# A nanobody against a TerB family protein, edit by edit

## The starting interface

We begin with a nanobody of 120 residues, modelled against the helices and a loop of a TerB family tellurite resistance protein from Verrucomicrobiaceae.

Here is the target: MTQQSRQAIIQLLFLALYRDNHVSLAEDRVFNDALESLDWESASSRESFIFTSFDIAREAAIDPEKAEALFHQLTSTINEQGGSTEAFTWLSKVLSVDGLTSSEERFLNRIQSALFPESSDIN

And here is the starting design: EVQLVESGGRLVRTGGSLRLSCAASGLTSDYDLISWFRQAPGKEREVVADIRWSGGSTWHADFVKGRFTISRDNAKNTVYLQMNSLKPEDTAVYYCARVSVPGLYENAHWGQGTQVTVSS

The predicted pose of the binder on its target:
Amino acid sequence: MTQQSRQAIIQLLFLALYRDNHVSLAEDRVFNDALESLDWESASSRESFIFTSFDIAREAAIDPEKAEALFHQLTSTINEQGGSTEAFTWLSKVLSVDGLTSSEERFLNRIQSALFPESSDIN
Amino acid sequence: EVQLVESGGRLVRTGGSLRLSCAASGLTSDYDLISWFRQAPGKEREVVADIRWSGGSTWHADFVKGRFTISRDNAKNTVYLQMNSLKPEDTAVYYCARVSVPGLYENAHWGQGTQVTVSS
Repeated sequence: MTQQSRQAIIQLLFLALYRDNHVSLAEDRVFNDALESLDWESASSRESFIFTSFDIAREAAIDPEKAEALFHQLTSTINEQGGSTEAFTWLSKVLSVDGLTSSEERFLNRIQSALFPESSDIN
Repeated sequence: EVQLVESGGRLVRTGGSLRLSCAASGLTSDYDLISWFRQAPGKEREVVADIRWSGGSTWHADFVKGRFTISRDNAKNTVYLQMNSLKPEDTAVYYCARVSVPGLYENAHWGQGTQVTVSS
């Protein structure tokens, strides 16, 4: 996968964490594991990007149009530049670590459809 | 050197109100967040609310939105959590934490915790 796709995965993880505004230490640990599993191939600081990504996700959490636009932009990037399986694996782990709510399950299904449009269309 | 001291936890009745305080010293970064966490018996610590030390932007978890409000008094270097319409489910130890990098709460600077108990 590309560096753009790594950044998109990190941003999407933040969007998922703040979508329902419920963040636990268990979710934080899984998120940190995801950050450690992703290589960083940019002159820009990973820490600086994480801060920017955090701020963007929290703005999106209170703005449904921004959240929708961001979701489509990020999933398109991952779809085109690689990392769909890795992204879905980490998103599944983060969202399910404290037990999967109906809201989280619906969001995960939407992520699956966006990351695997050909595979998810088996009906 | 960062030091955080929580206070104000006590027993209150359902529907009651309580204000928690977090006295913070040694904070120097514009990027620091001061977060309130809680840990109910048998559960993981979870974020309740946070405030950016510089600029004062705030965030609240959905399970407390409309009931709890985080705020800061710059003159006193103190962060508050105003808790209204308390429910038995809010019973927990409440922790104040300084967070320098989002997503790395394991490196947070933690206070000692203050017990909040909400009775029927």

Nothing was measured in a lab: every structure and outcome was computed. Numbering runs sequentially along each chain, with no antibody scheme.

The nanobody used its framework as well as its CDR loops. Its Arg45 and Val47 made backbone hydrogen bonds with the target's Leu25 and Val23, and its Trp110 lay against that same leucine. Its Glu44 formed a salt bridge with target Arg29, and its Asp62 hydrogen-bonded to target Asn21.

In CDR2, Asp50 and Arg52 paired with the target's Arg58 and Asp55, while Trp59 rested on the target's Tyr18, Asn21 and Arg58. Tyr31 and Leu33 of CDR1, with Pro102 of CDR3, covered the target's aromatic patch, Phe51 and Phe54. Further along CDR3, Leu104 and Tyr105 met the target's Asn32 and Asp28.

Each variant was built on, and compared with, the best design so far, which I'll call the reference.

## The flanks of CDR3

N107S left predicted binding about unchanged. Neither asparagine nor the smaller serine held a contact with the target, and the starting design stayed the reference.

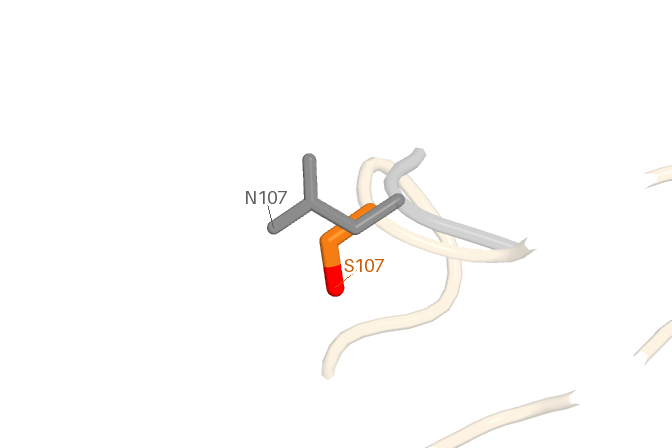
N107S, with the old side chain gray and the new one orange; target residues, blue in close-ups, are too distant to appear here. The close-ups each come from a single predicted structure, whose polar contacts are dashed; the text follows the consensus of the predictions, so the two can differ.

Modelled binding after V99I was also about the same. Isoleucine added a carbon at a position with no lasting target contact, and the edit wasn't kept.

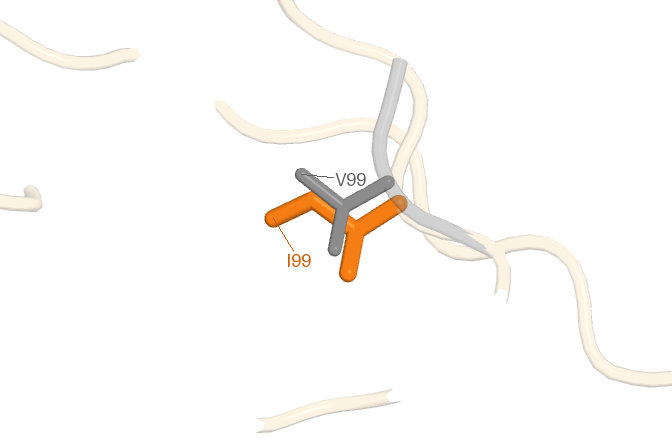
V99I, with no target residue near enough to draw.

## CDR2 and the middle of CDR3

So here's the deal with the D50Q, R52L and W59F variant: it was predicted to bind far worse. It removed the charges behind CDR2's salt bridges and shrank the ring that met target Asn21, taking away its hydrogen-bond donor. The nanobody could no longer be placed reliably, and we can't divide the blame.

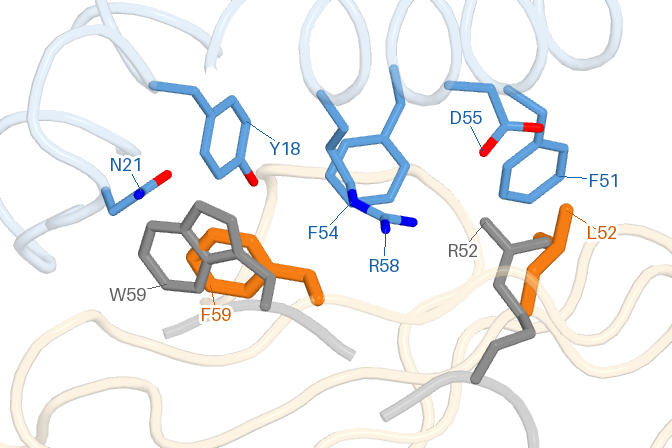
W59F and R52L beside target Tyr18, Asn21, Phe51, Phe54, Asp55 and Arg58.

W59Y with Y105R greatly weakened predicted binding. You might expect arginine to suit target Asp28, where the binder's Tyr105 had rested, but no dependable arrangement emerged. Perhaps the original rings supplied a fit that a new charge couldn't replace.

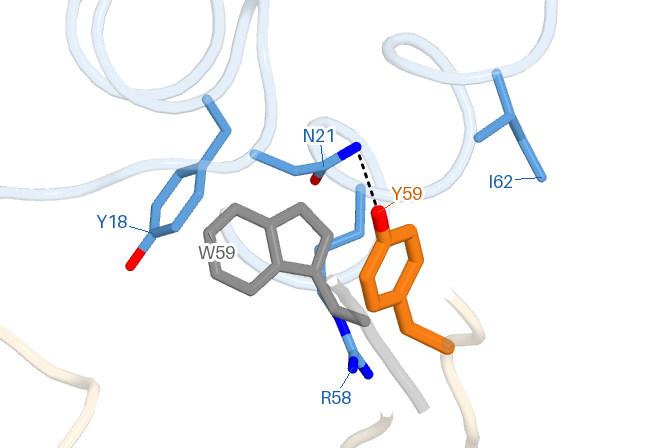
W59Y near target Tyr18, Asn21, Arg58 and Ile62.

Computed binding after R52L and W59Y was weaker, with the placement uncertain. Leucine could not keep the salt bridge to target Asp55, and tyrosine offered less surface than tryptophan. Either loss may have mattered.

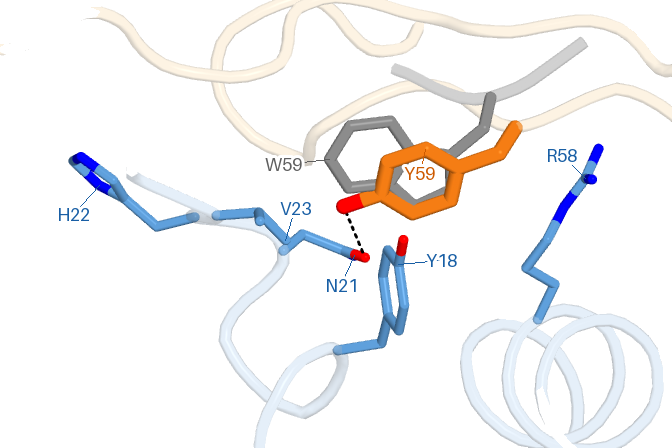
W59Y with target Tyr18, Asn21, His22, Val23 and Arg58.

As for the P102W and G103H variant, it was predicted to bind worse. The proline had sat on the target's aromatic patch, and the glycine had grazed target Asp28, Phe31 and Asn32. Bulkier residues may have crowded the site, though the new geometry was too doubtful to tell.

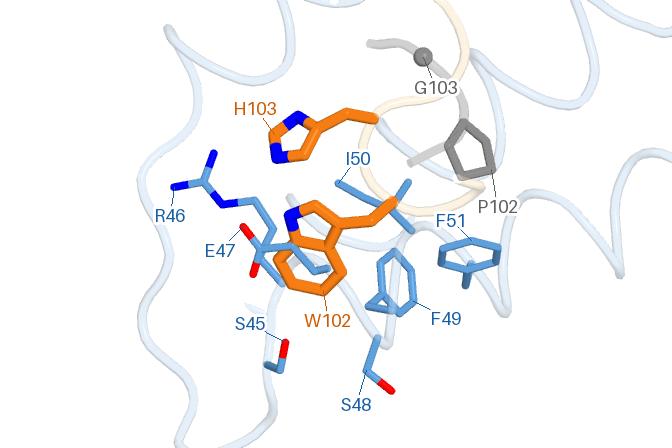
P102W and G103H overlaid on the earlier pose, beside target Ser45 through Phe51.

P102V alone weakened predicted binding and left the pose unsettled. Valine is nonpolar and similar in size, so I'd infer that proline's ring shape or backbone restraint mattered against target Phe51 and Phe54. We were still working from the starting design.

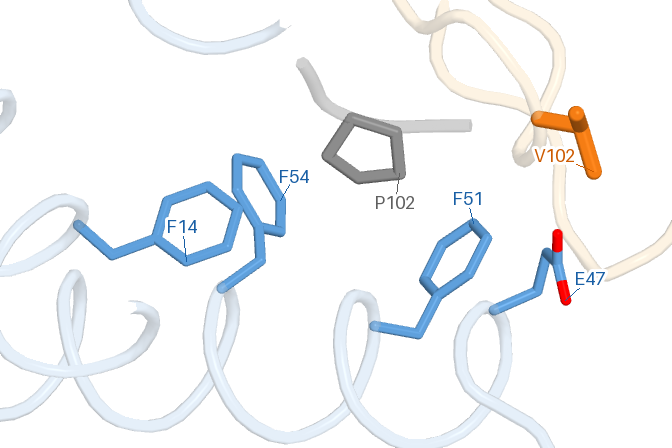
P102V overlaid on the earlier pose, near target Phe14, Glu47, Phe51 and Phe54.

## CDR1 and its neighbouring loops

Predicted binding after I34M was stronger, and this variant became the reference. Neither residue steadily touched the target, but elsewhere the binder's Phe37 gained packing on target Leu25, and its Val101 on target Ile50. Flexible, unbranched methionine may have let the nanobody settle differently.

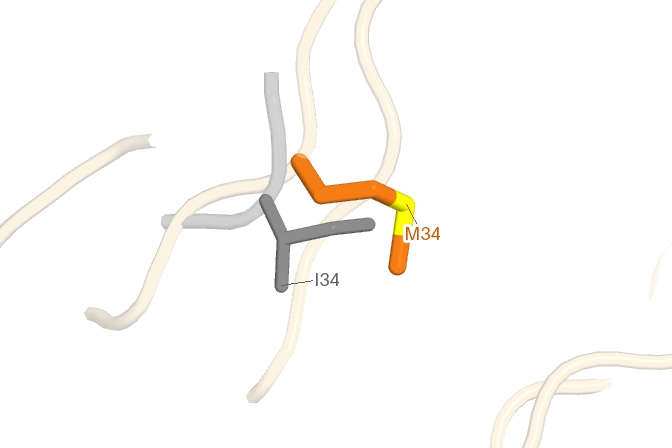
I34M, with no target residue in drawing range.

Here's the deal with the D32L and D50G variant: it bound far worse in the prediction, and found no convincing position. The binder's Asp32 had only brushed target Phe51, whereas its Asp50 had paired with target Arg58. That salt bridge was the natural suspect, although the edits weren't separated.

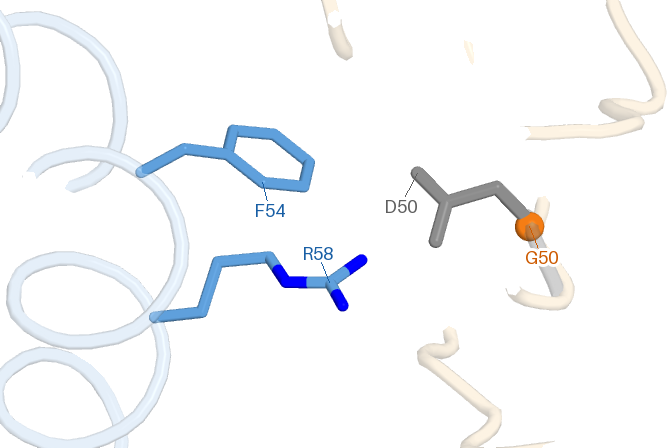
D50G superimposed on the earlier pose, with target Phe54 and Arg58.

R52S with Y105A sharply weakened modelled binding. These small side chains gave up the charge facing target Asp55 and the ring lying on target Asp28. That plausibly left too little to hold on with, but there was no trustworthy pose to check.

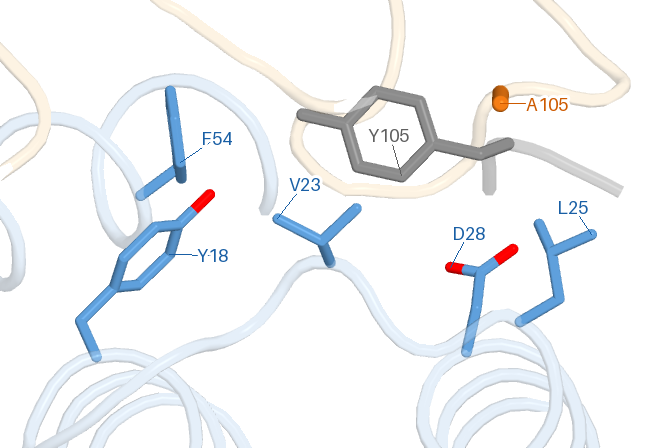
Y105A among target Tyr18, Val23, Leu25, Asp28 and Phe54.

Expected binding after W59I, V101I and Y105R was far weaker, and the placement was unclear. The binder's Val101, which had leaned on target Glu47 and Ile50, grew only slightly. Losing the aromatic rings of its Trp59 and Tyr105 seemed the likelier cause.

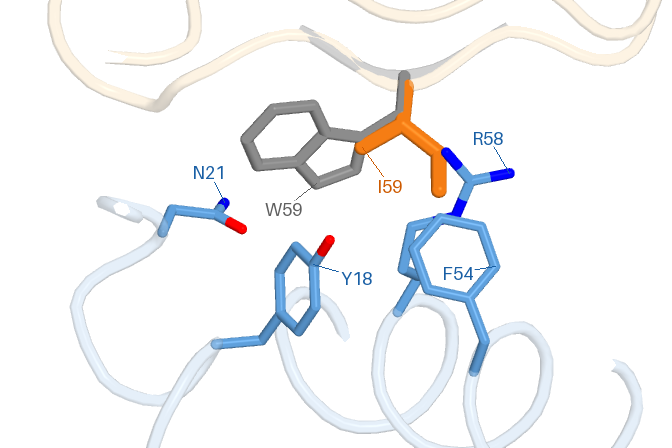
W59I superimposed on the earlier pose, with target Tyr18, Asn21, Phe54 and Arg58.

## CDR3 along the target's helices

Now take the D50Q and P102I variant: it was predicted to bind far worse, with no clear docking. Glutamine lacked the charge that complemented target Arg58, and isoleucine replaced the rigid ring on the aromatic patch. Keeping one site polar and the other greasy apparently wasn't enough.

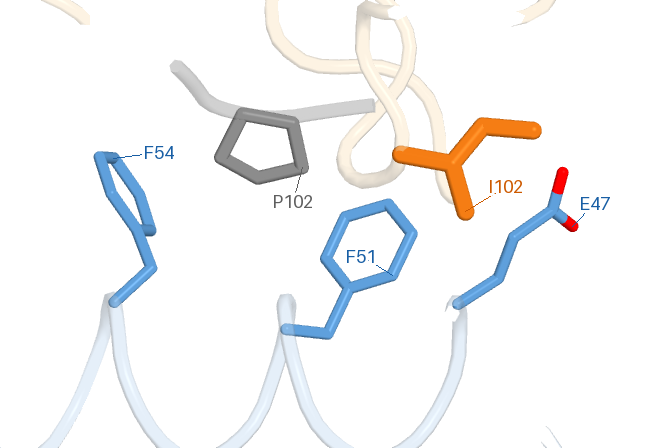
P102I laid onto the earlier pose, beside target Glu47, Phe51 and Phe54.

W59D, G103K and Y105N together greatly weakened computed binding. Broad aromatic contacts gave way to short polar side chains, and a long lysine replaced the glycine skimming target Phe14, Asp28, Phe31 and Asn32. Lost packing and crowding were both possible, since the new contacts couldn't be established.

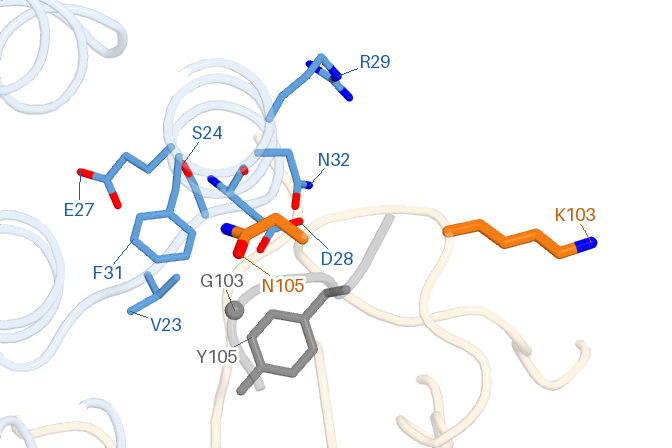
G103K and Y105N laid onto the earlier pose, near target residues including Val23, Asp28, Phe31 and Asn32.

Predicted binding after P102T, G103W and E106N was weaker. Besides replacing the proline and filling the glycine's space, this variant removed the binder charge paired with target Arg29 from position 106. Its uncertain pose couldn't tell us which mattered, and the I34M design remained the reference.

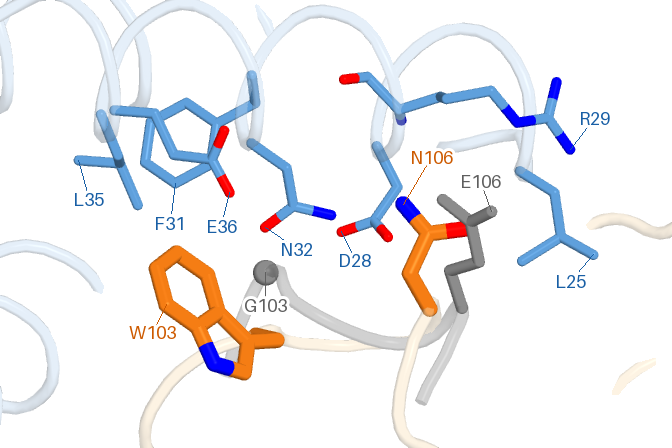
G103W and E106N laid onto the earlier pose, near target residues including Asp28, Arg29, Phe31 and Asn32.

## Around the rim of the interface

So here's the deal with the Y31N, E106S and N107S variant: it was predicted to bind better, and all three edits were carried forward. The binder's Tyr31 had no steady contact in the reference, whereas Asn31 lay against target Phe51. Its Ser106 kept the backbone hydrogen bond to target Asp28 and traded the salt bridge with target Arg29 for a hydrogen bond to target Asn32. Position 107 still made no lasting contact.

Meanwhile, the binder's Val101 lost its packing on target Ile50, and its Leu104 lost contacts with target Asp28 and Asn32. Small polar residues may have fitted this rim better, but no single edit could claim the gain.

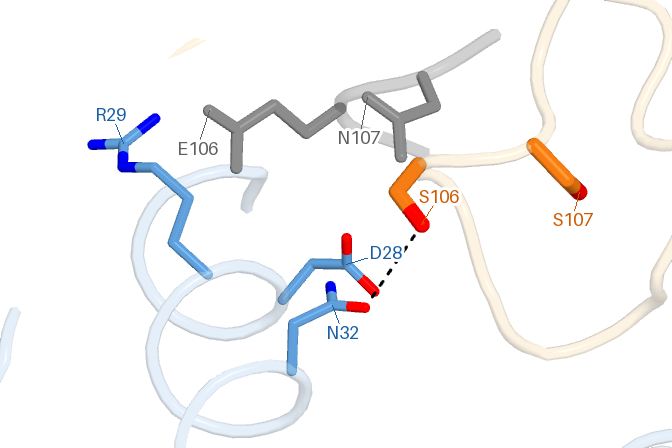
E106S and N107S with target Asp28, Arg29 and Asn32.

L33Q, V101Y and S106E weakened predicted binding and were dropped. The binder's Gln33 still met target Phe54, though with a more polar surface, and its Tyr101 reached target Phe51 as well as Glu47. Its Glu106 regained the salt bridge to target Arg29 but sat near the negative target Asp28, while its Glu44 lost the bridge to that arginine. Repulsion and competition may have offset the added contacts.

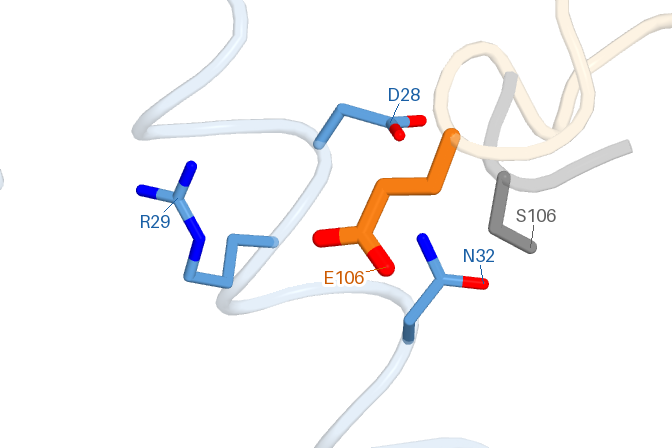
S106E facing target Asp28, Arg29 and Asn32.

Modelled binding after G55N and V99I was stronger, making this the reference. Neither position held a target contact before or after. Elsewhere, the binder's Tyr105 gained packing on target Val23, and its Phe37 came off target Leu25. V99I alone had been neutral in the starting design, and the contacts didn't clearly explain this gain.

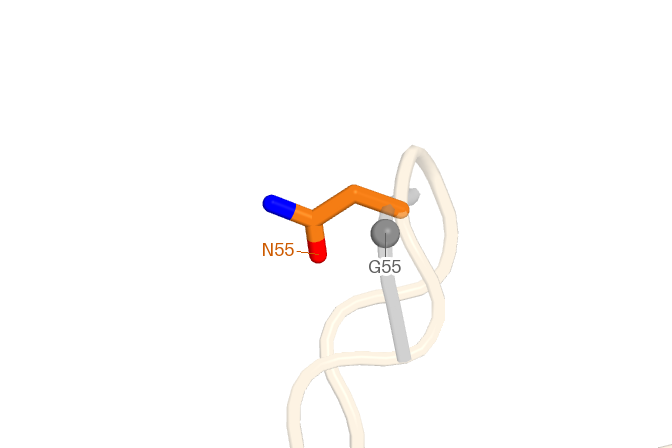
G55N, with no target residue close enough to show.

And the N31Y and S100Y variant? It was predicted to bind far worse and wasn't kept. The binder's Tyr31 pressed on target Phe51, which Asn31 had by then only grazed, and its Tyr100 just reached target Glu47, where serine had held no contact. But its Glu44 lost the salt bridge to target Arg29, and its Tyr105 lost a hydrogen bond to target Tyr18. The added bulk may have shifted the wider interface.

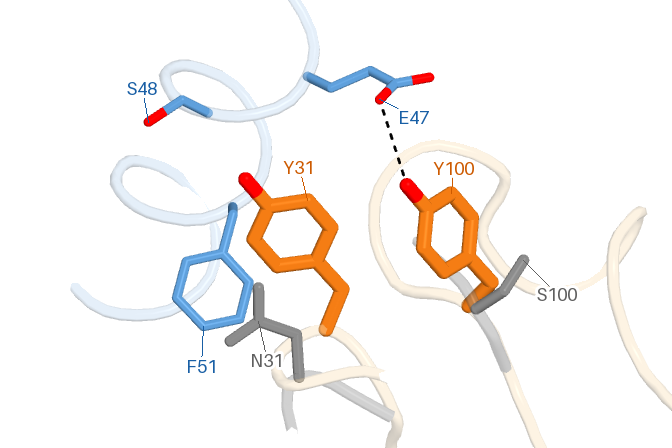
N31Y and S100Y near target Glu47, Ser48 and Phe51.

## The whole interface

The best design carried Y31N, I34M, G55N, V99I, E106S and N107S. Its predicted binding was far better than the start's, with moderate confidence in the modelled interface.

Here is its sequence: EVQLVESGGRLVRTGGSLRLSCAASGLTSDNDLMSWFRQAPGKEREVVADIRWSNGSTWHADFVKGRFTISRDNAKNTVYLQMNSLKPEDTAVYYCARISVPGLYSSAHWGQGTQVTVSS

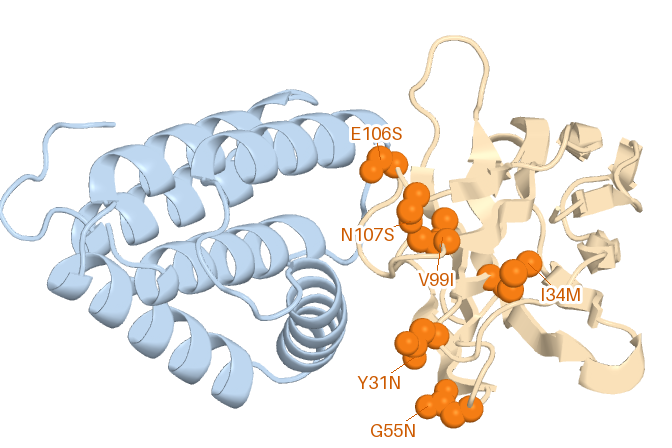
The final complex, with the target pale blue, the binder pale orange and side chains that differ from the start as orange spheres.

So what did this target want? The favored models kept framework Arg45 and Val47 paired with the target's backbone, Trp110 on target Leu25, and Asp62 on target Asn21. They also kept matched charges, with the binder's Glu44, Asp50 and Arg52 opposite the target's Arg29, Arg58 and Asp55.

In the binder's loops, the predictions favored aromatic hydrogen-bond donors at Trp59 and Tyr105, nonpolar Leu33 and rigid Pro102 on the aromatic patch, a tiny Gly103, and a small, neutral Ser106. Away from direct contact, they favored Met34. Of these preferences, only Pro102 and Met34 were isolated by single edits.

They argued against stripping CDR2's charges, replacing those aromatic rings or the proline, and adding bulk at binder positions 100 or 103. More tentatively, they disfavored an acid beside target Asp28, even one that gained a salt bridge.